# Editing a nanobody against a single-stranded DNA-binding protein

The target was the single-stranded DNA-binding protein from Thermoleophilia.

Target sequence: MSTSGPAVNSITLVGHLTSDPVLRNLQDGRSVCDMRLAVNDPRDQPPLYIDVATFGASAEACAKYLAKGRQIAVTGRLLYREWEADDGTRRSKHQVVGRVRFGARPDDAGQPADTEQPAESESEVEAF

Starting nanobody, numbered sequentially along the chain: EVQLVESGGGLVQAGGSLRLSCVASGIISDDDLLAWYRQPPGNERDWVATIYRSTIDYADSVKGRFTVSRDNAKNTLYLQMNSLEPEDTATYYCWDLEDQIWGQGTLVTVSS

Predicted starting complex, target first:
Amino acid sequence: MSTSGPAVNSITLVGHLTSDPVLRNLQDGRSVCDMRLAVNDPRDQPPLYIDVATFGASAEACAKYLAKGRQIAVTGRLLYREWEADDGTRRSKHQVVGRVRFGARPDDAGQPADTEQPAESESEVEAF
Amino acid sequence: EVQLVESGGGLVQAGGSLRLSCVASGIISDDDLLAWYRQPPGNERDWVATIYRSTIDYADSVKGRFTVSRDNAKNTLYLQMNSLEPEDTATYYCWDLEDQIWGQGTLVTVSS
Repeated sequence: MSTSGPAVNSITLVGHLTSDPVLRNLQDGRSVCDMRLAVNDPRDQPPLYIDVATFGASAEACAKYLAKGRQIAVTGRLLYREWEADDGTRRSKHQVVGRVRFGARPDDAGQPADTEQPAESESEVEAF
Repeated sequence: EVQLVESGGGLVQAGGSLRLSCVASGIISDDDLLAWYRQPPGNERDWVATIYRSTIDYADSVKGRFTVSRDNAKNTLYLQMNSLEPEDTATYYCWDLEDQIWGQGTLVTVSS
């Protein structure tokens, strides 16, 4: 008979989406948004790639407003899942479930804040 | 902690108008994604509209009749509802993506 002790499962990541988010519904009608995040390594190692999911109104917002390349921050829990595929092979993945905050858009990141030119920077972008 | 408080609901005849307000206890800005949802009696909560930066989107059922706006100086999100129909009867909620919180809701009843 097992006893439980204290546990902490908390993860915070900032990275960029590797593909467009995918919205789907669970059997109980709740929305889920599946995303895949690339988190760059500051020592030029290969990026961390991790699946991310969020639910409900957050899922709907993510699916509507995010796209490949967009930066997000996620705070949540790291989950481990196992299942048997139709061919009988055992599969597993890690997934972060949590809250999502939208980060800078790729085109926003392309505008340098160089040399403090007063009030010029975004005028042509806003004409859109 | 951040709180959202909706107000402005009430009883109105079909064809009428109402303006709902949602006041946030914290600072809101254009980078915050805010939304209106509604829950008709006995039904699930449905998306109504979202405002994020310069983008405002509406559910097809309210497009052309409802208008979302925000006043960041007052930390307030608005929903102007015109040409109301009995099908618009619901409790209306505002929602904030960053904190993933809901307000308490404000009831709108549209009589025929």

All structures and outcomes here were computed predictions, unverified by measurement.

## CDR2 and the target helix

The first candidate was T55V/D57I. In the binder's CDR2, Thr55 had grazed target Tyr65, while Asp57 had rested against the target's helical Lys64 and Tyr65 and hydrogen-bonded to the latter. In the prediction, the pair appeared to compromise binding severely, and no reliable binding mode emerged. Isoleucine cannot make the aspartate's hydrogen bond, a plausible cause, though the two edits were not separated.

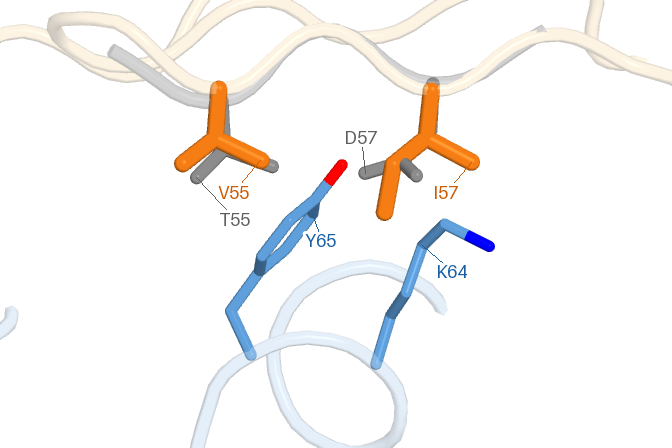
T55V/D57I laid onto the earlier pose, with old side chains in gray, new ones in orange, and target Lys64 and Tyr65 in blue. Here and below, any dashes link polar atoms that lie close in one sampled model; the discussion ignores those that don't recur across predictions.

D57S changed only the aspartate beside target Lys64 and Tyr65. Its predicted affinity came out far behind that of the working design, still the starting sequence. The binder could not be placed with confidence. Serine is polar but shorter and uncharged, so the position probably needed the carboxylate's reach, its charge, or both.

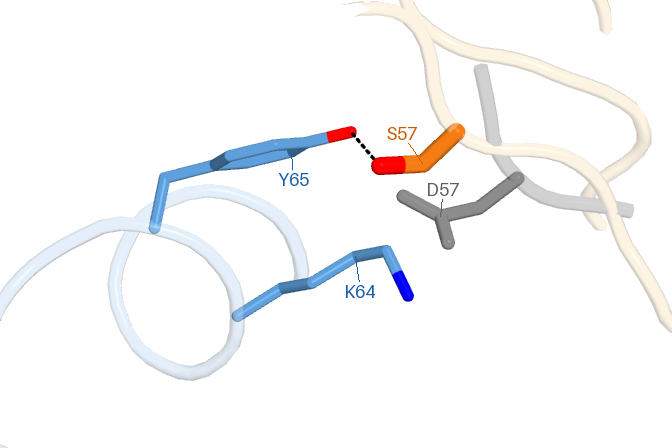
D57S beside target Lys64 and Tyr65.

D57S/D99N combined that serine with an edit in CDR3, where Asp99 had made a backbone hydrogen bond with target Arg99. The target was expected to find this candidate a far looser partner. Again no dependable complex formed: D99N did not make up for an edit that had been damaging on its own.

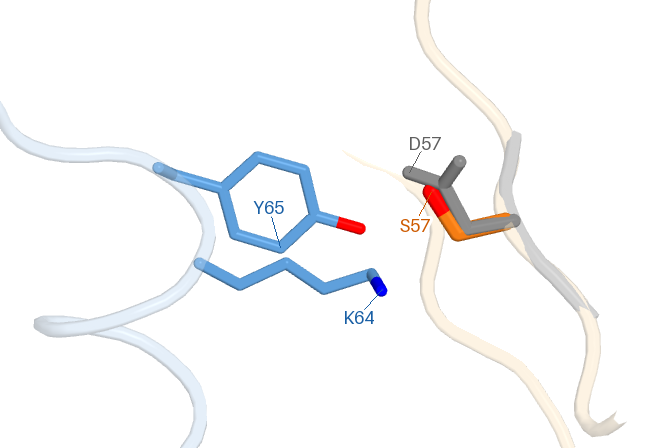
D57S laid onto the earlier pose, near target Lys64 and Tyr65.

## CDR3 and CDR2 across the strand and helix

L97Q/D99Y replaced binder Leu97, which had lain against target Ser58 and Phe102, and Asp99, with its backbone bond to target Arg99. The substitutions enhanced predicted affinity, and this became the working design. Gln97 kept the leucine's contacts and added hydrogen bonds to target Ser58 and the backbone of Val100, whereas Tyr99 only brushed Arg99. An amide suits an exposed strand backbone, making Gln97 the likelier contributor, but neither edit was tried alone.

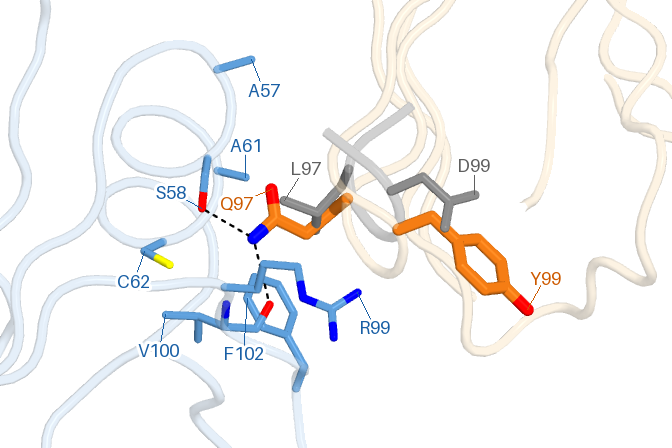
L97Q/D99Y among target Ser58, Arg99, Val100 and Phe102.

W95F/E98D shortened two CDR3 side chains. Trp95 had covered target Ala57 and Ser58, and Glu98 had formed a salt bridge with target Arg101. As modelled, the pair appeared to weaken binding greatly, leaving no credible pose. A smaller ring may have covered the helix poorly, or the shorter acid may have sat badly against Arg101.

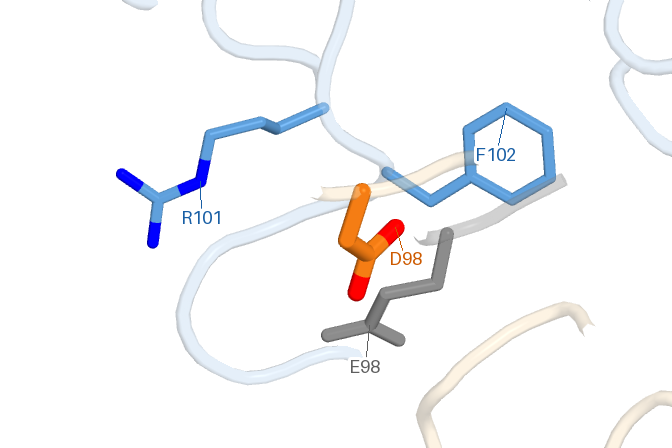
E98D near target Arg101 and Phe102.

D57H/E98W put rings in place of two binder acids: Asp57, which had touched target Lys64 and bonded to Tyr65, and Glu98, the partner of target Arg101. Set against the working design, its computed affinity fell far behind. No trustworthy pose was found. The earlier D57S result suggested that losing Asp57 could have been enough.

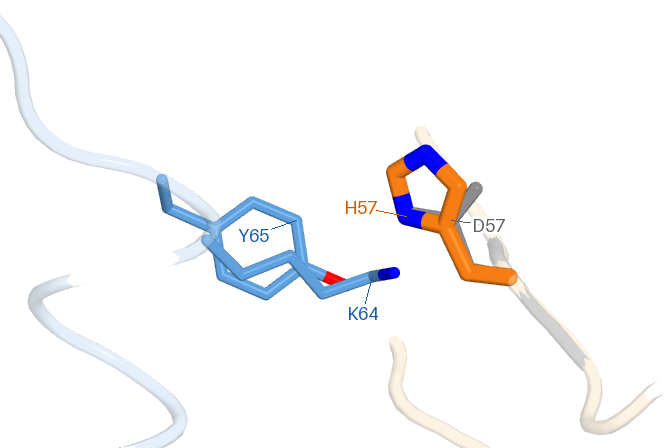
D57H overlaid on the earlier pose, with target Lys64 and Tyr65.

T50W/Y99W enlarged binder Thr50, which had sat against target Tyr65, and Tyr99, which had scarcely reached target Arg99. With these edits built in, the nanobody was predicted to be a much looser partner. Its placement became uncertain. Crowding by either tryptophan was possible, but there were no contacts to confirm it.

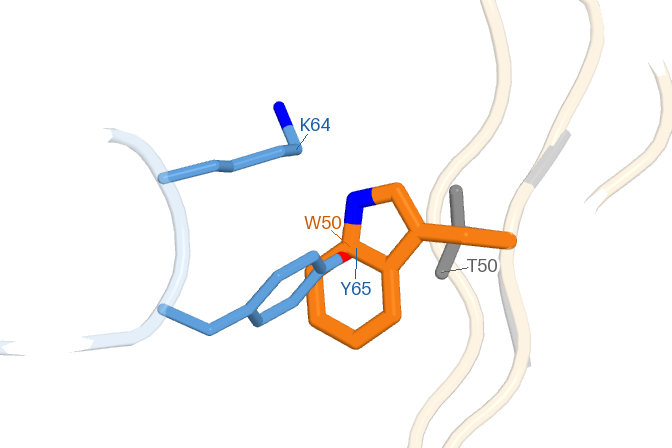
T50W overlaid on the earlier pose, beside target Lys64 and Tyr65.

Q97T altered the binder glutamine that had contacted target Phe102 and hydrogen-bonded to Ser58 and the Val100 backbone. The substitution sharply reduced predicted affinity, and no convincing complex remained. Both leucine and glutamine had supported a pose here, so the short, β-branched threonine probably lacked the reach or shape to fill the site.

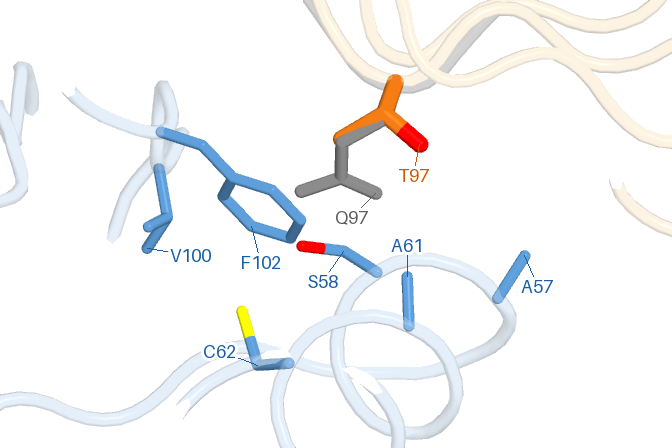
Q97T laid onto the earlier pose, among target Ser58, Val100 and Phe102.

R53K/E98L edited binder Arg53, which had sat near the likewise positive target Arg70, and Glu98, salt-bridged to target Arg101. The pair appeared neutral in the prediction and was not kept. Lys53 made no lasting contact, and Leu98 just skimmed Arg101. The pose shifted, bringing binder Trp95 onto target Ala61 and taking Gln97 away from target Ser58. The Glu98 bridge thus seemed dispensable, although gains and losses may have cancelled.

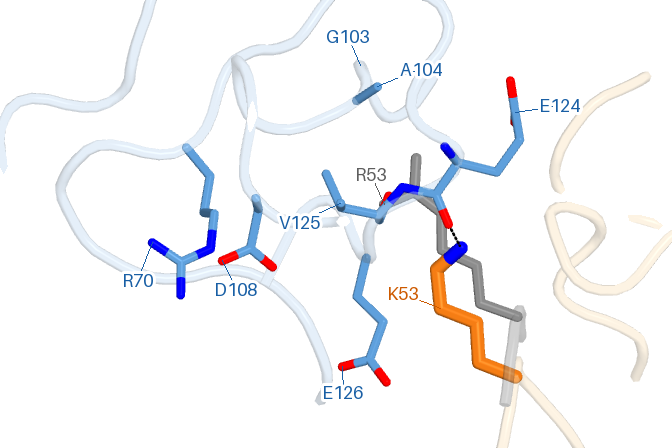
R53K with target residues including Arg70, Gly103 and Ala104.

## CDR1

L33E introduced an acid where binder Leu33 had nestled among target Ala61, Tyr65 and Phe102. Its modelled affinity came out far behind the working design's, with no reliable pose. The likely reason was the cost of stripping water from a carboxylate to bury it in a largely nonpolar patch.

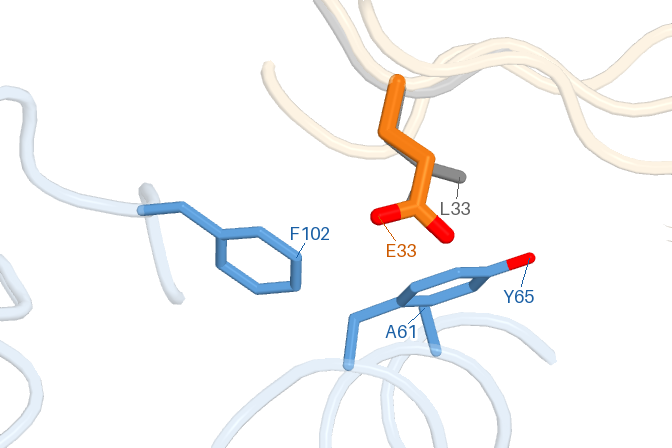
L33E laid onto the earlier pose, facing target Ala61, Tyr65 and Phe102.

D30L replaced binder Asp30, which had had no consistent contact with the target. The target was expected to find this an essentially unchanged partner, and the edit was left behind. Although the pose moved, Leu30 found no steady contact either, suggesting that the position lay outside the interface.

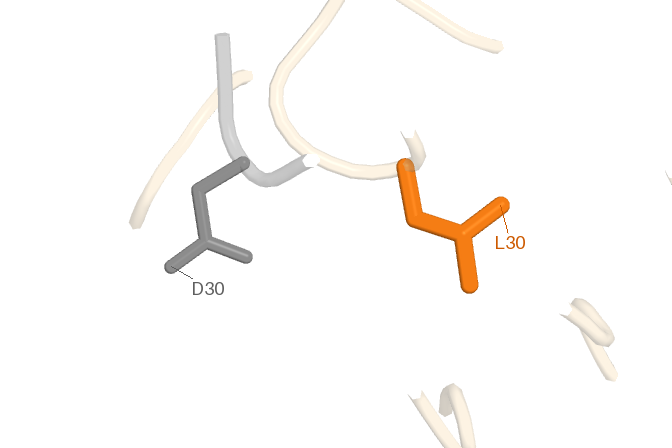
D30L with the old binder laid onto the new pose and no target residue near enough to draw.

## Around target Arg101 and Arg70

E98A/Y99D removed binder Glu98, the partner of target Arg101, and restored aspartate in place of Tyr99, which had lightly touched target Arg99. The substitutions enhanced predicted affinity, and both entered the working design. Asp99 took over the salt bridge to Arg101, with which Ala98 made a backbone hydrogen bond. As the pose shifted, binder Trp95 gained target Ala61 and Gln97 lost target Ser58. A similar exchange had accompanied the neutral R53K/E98L, so the advantage plausibly came from moving the acid along the loop, though the edits were not isolated.

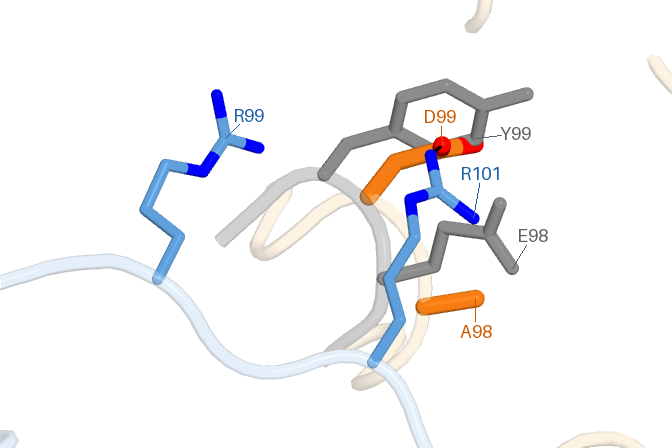
E98A/Y99D beside target Arg99 and Arg101.

R53G removed the binder side chain that had held a positive charge close to target Arg70. The edit appeared to boost modelled binding and was carried forward. Gly53 made no stable contact, so relief of charge repulsion was the likely benefit. That reading fitted the earlier lysine candidate, which had kept the charge and shown no net gain, although glycine's flexibility may also have helped.

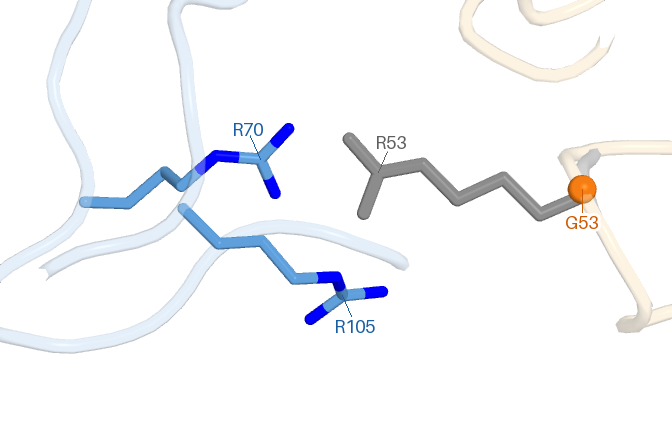
R53G near target Arg70 and Arg105.

## The helix face and its rim

T55R/W95R placed arginines at binder Thr55, on the fringe of target Tyr65, and Trp95, which by then had spanned target Ala57, Ser58 and Ala61. Predicted affinity came out far below the working design's. Arg55 leaned on Tyr65, but Arg95 held only Ala57.

In the shifted pose, binder Asp32 and Asp96 replaced Asp99 as partners of target Arg101, and Gln97 gained a backbone hydrogen bond with target Ser58. Binder Tyr37 lost its bond to target Glu60, and Asp57 its contact with target Lys64. The new polar contacts apparently could not offset these losses and that of the broad tryptophan ring.

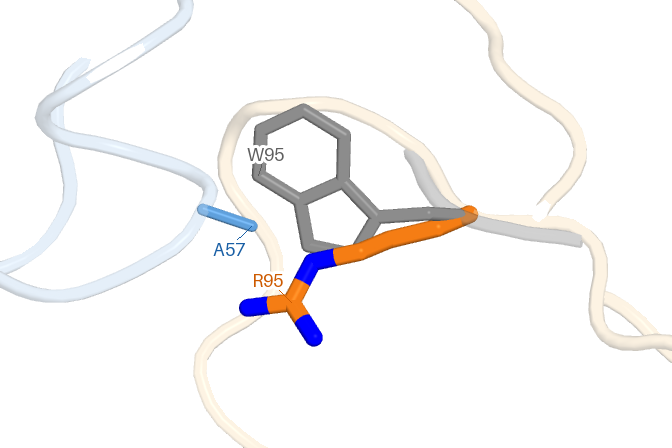
W95R near target Ala57, with the old binder laid onto the new pose.

T55K/I56L changed binder Thr55, in glancing contact with target Tyr65, and Ile56, which had had no regular partner. The nanobody was predicted to remain about as tight a partner as before, and neither edit was adopted. Lys55 lay along Tyr65, while Leu56 made no steady contact. This tolerance of a long, positive side chain at position 55 pointed to W95R as the likelier problem in the previous candidate.

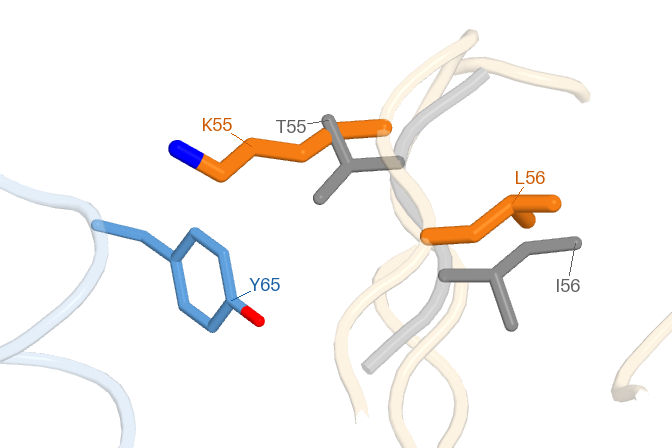
T55K/I56L beside target Tyr65.

I56L alone swapped the binder isoleucine that had stood clear of the target. The substitution was about neutral for computed affinity, and the working design stayed as it was. Leu56 also stood clear. By comparison, the extra Lys55 contact seemed to have added little.

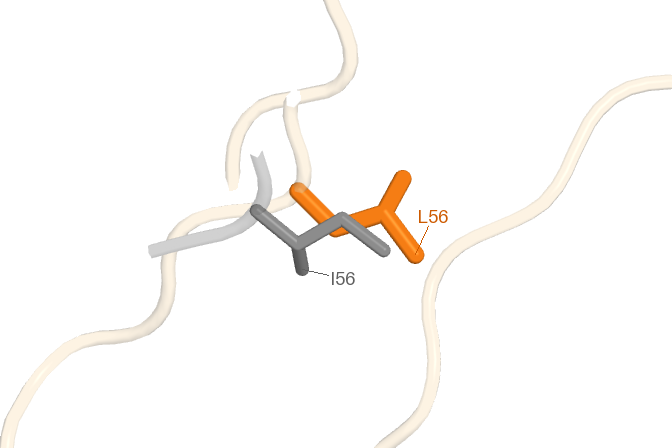
I56L, with no target residue close enough to be drawn.

Y52R/A98S replaced binder Tyr52, which had pressed against target Tyr65 and Phe102 and hydrogen-bonded to Arg70, and Ala98, by then only grazing target Arg101. The pair appeared to compromise predicted binding severely. Arg52 kept Phe102 and bonded to the backbone of target Gly103 but lost Tyr65 and Arg70, while Ser98 made a backbone hydrogen bond with Arg101. Trading an aromatic ring for a positive charge near Arg70 was the probable cost, though a share for A98S could not be excluded.

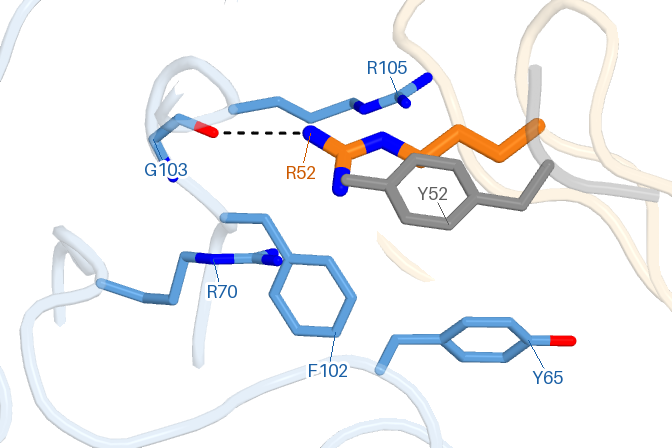
Y52R among target Tyr65, Arg70, Phe102 and Gly103.

T50W/D99N edited binder Thr50, which had rested on target Tyr65, and Asp99, salt-bridged to target Arg101. Its modelled affinity came out behind the working design's, and it was not kept. Trp50 reached target Glu60, Lys64 and Tyr65, and binder Asp57 gained a salt bridge to Lys64, but Asn99 offered Arg101 only a hydrogen bond. The lost charge pair may have outweighed the added contacts, or the tryptophan may have fitted poorly, since both candidates containing it lost ground.

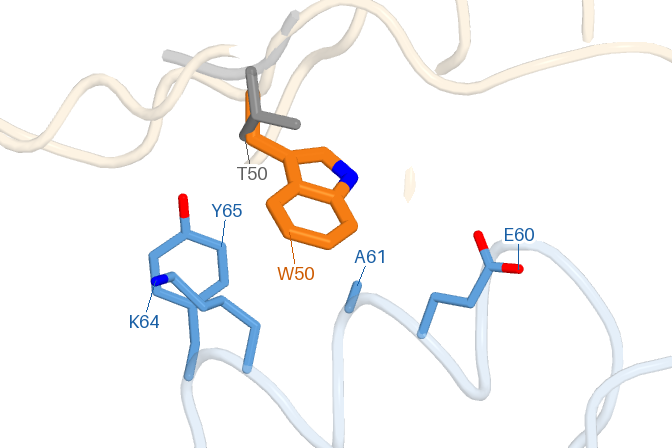
T50W against target Glu60, Ala61, Lys64 and Tyr65.

## The whole interface

The best design overall carried R53G/L97Q/E98A, with position 99 back at its original aspartate. It was predicted to bind far better than the start, with moderate confidence in the modelled interface.

Final sequence: EVQLVESGGGLVQAGGSLRLSCVASGIISDDDLLAWYRQPPGNERDWVATIYGSTIDYADSVKGRFTVSRDNAKNTLYLQMNSLEPEDTATYYCWDQADQIWGQGTLVTVSS

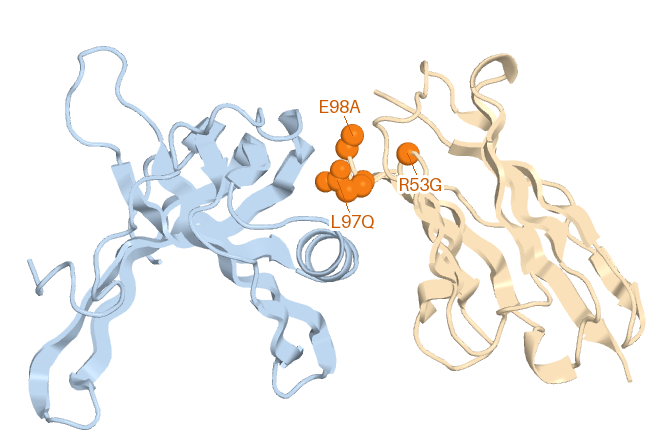
The final complex, with the target in pale blue, the binder in pale orange, and side chains that differ from the start as orange spheres.

The predictions favored nonpolar and aromatic cover for the target's helix and nearby Phe102. Binder Leu33 and Tyr52 met target Tyr65 and Phe102, the small Thr50 adjoined Tyr65, and Trp95 lay over target Ala57, Ser58 and Ala61. Binder Tyr37, Gln100 and Trp102 also made contacts but were never edited.

Around that core, the predictions favored well-placed polar groups on the binder: aspartate at 57 for target Lys64 and Tyr65, glutamine at 97 to reach the target's Val100 backbone, and alanine at 98 with aspartate at 99 for target Arg101. Glycine was preferred to arginine at 53, while the edits at 30 and 56, and lysine at 55, made little difference. They argued against positive charge near target Arg70, an acid at binder position 33, and shorter side chains at 57 or 97. Less certainly, because the evidence came from paired edits, they also disfavored bulk at 50 and replacing Tyr52 or Trp95.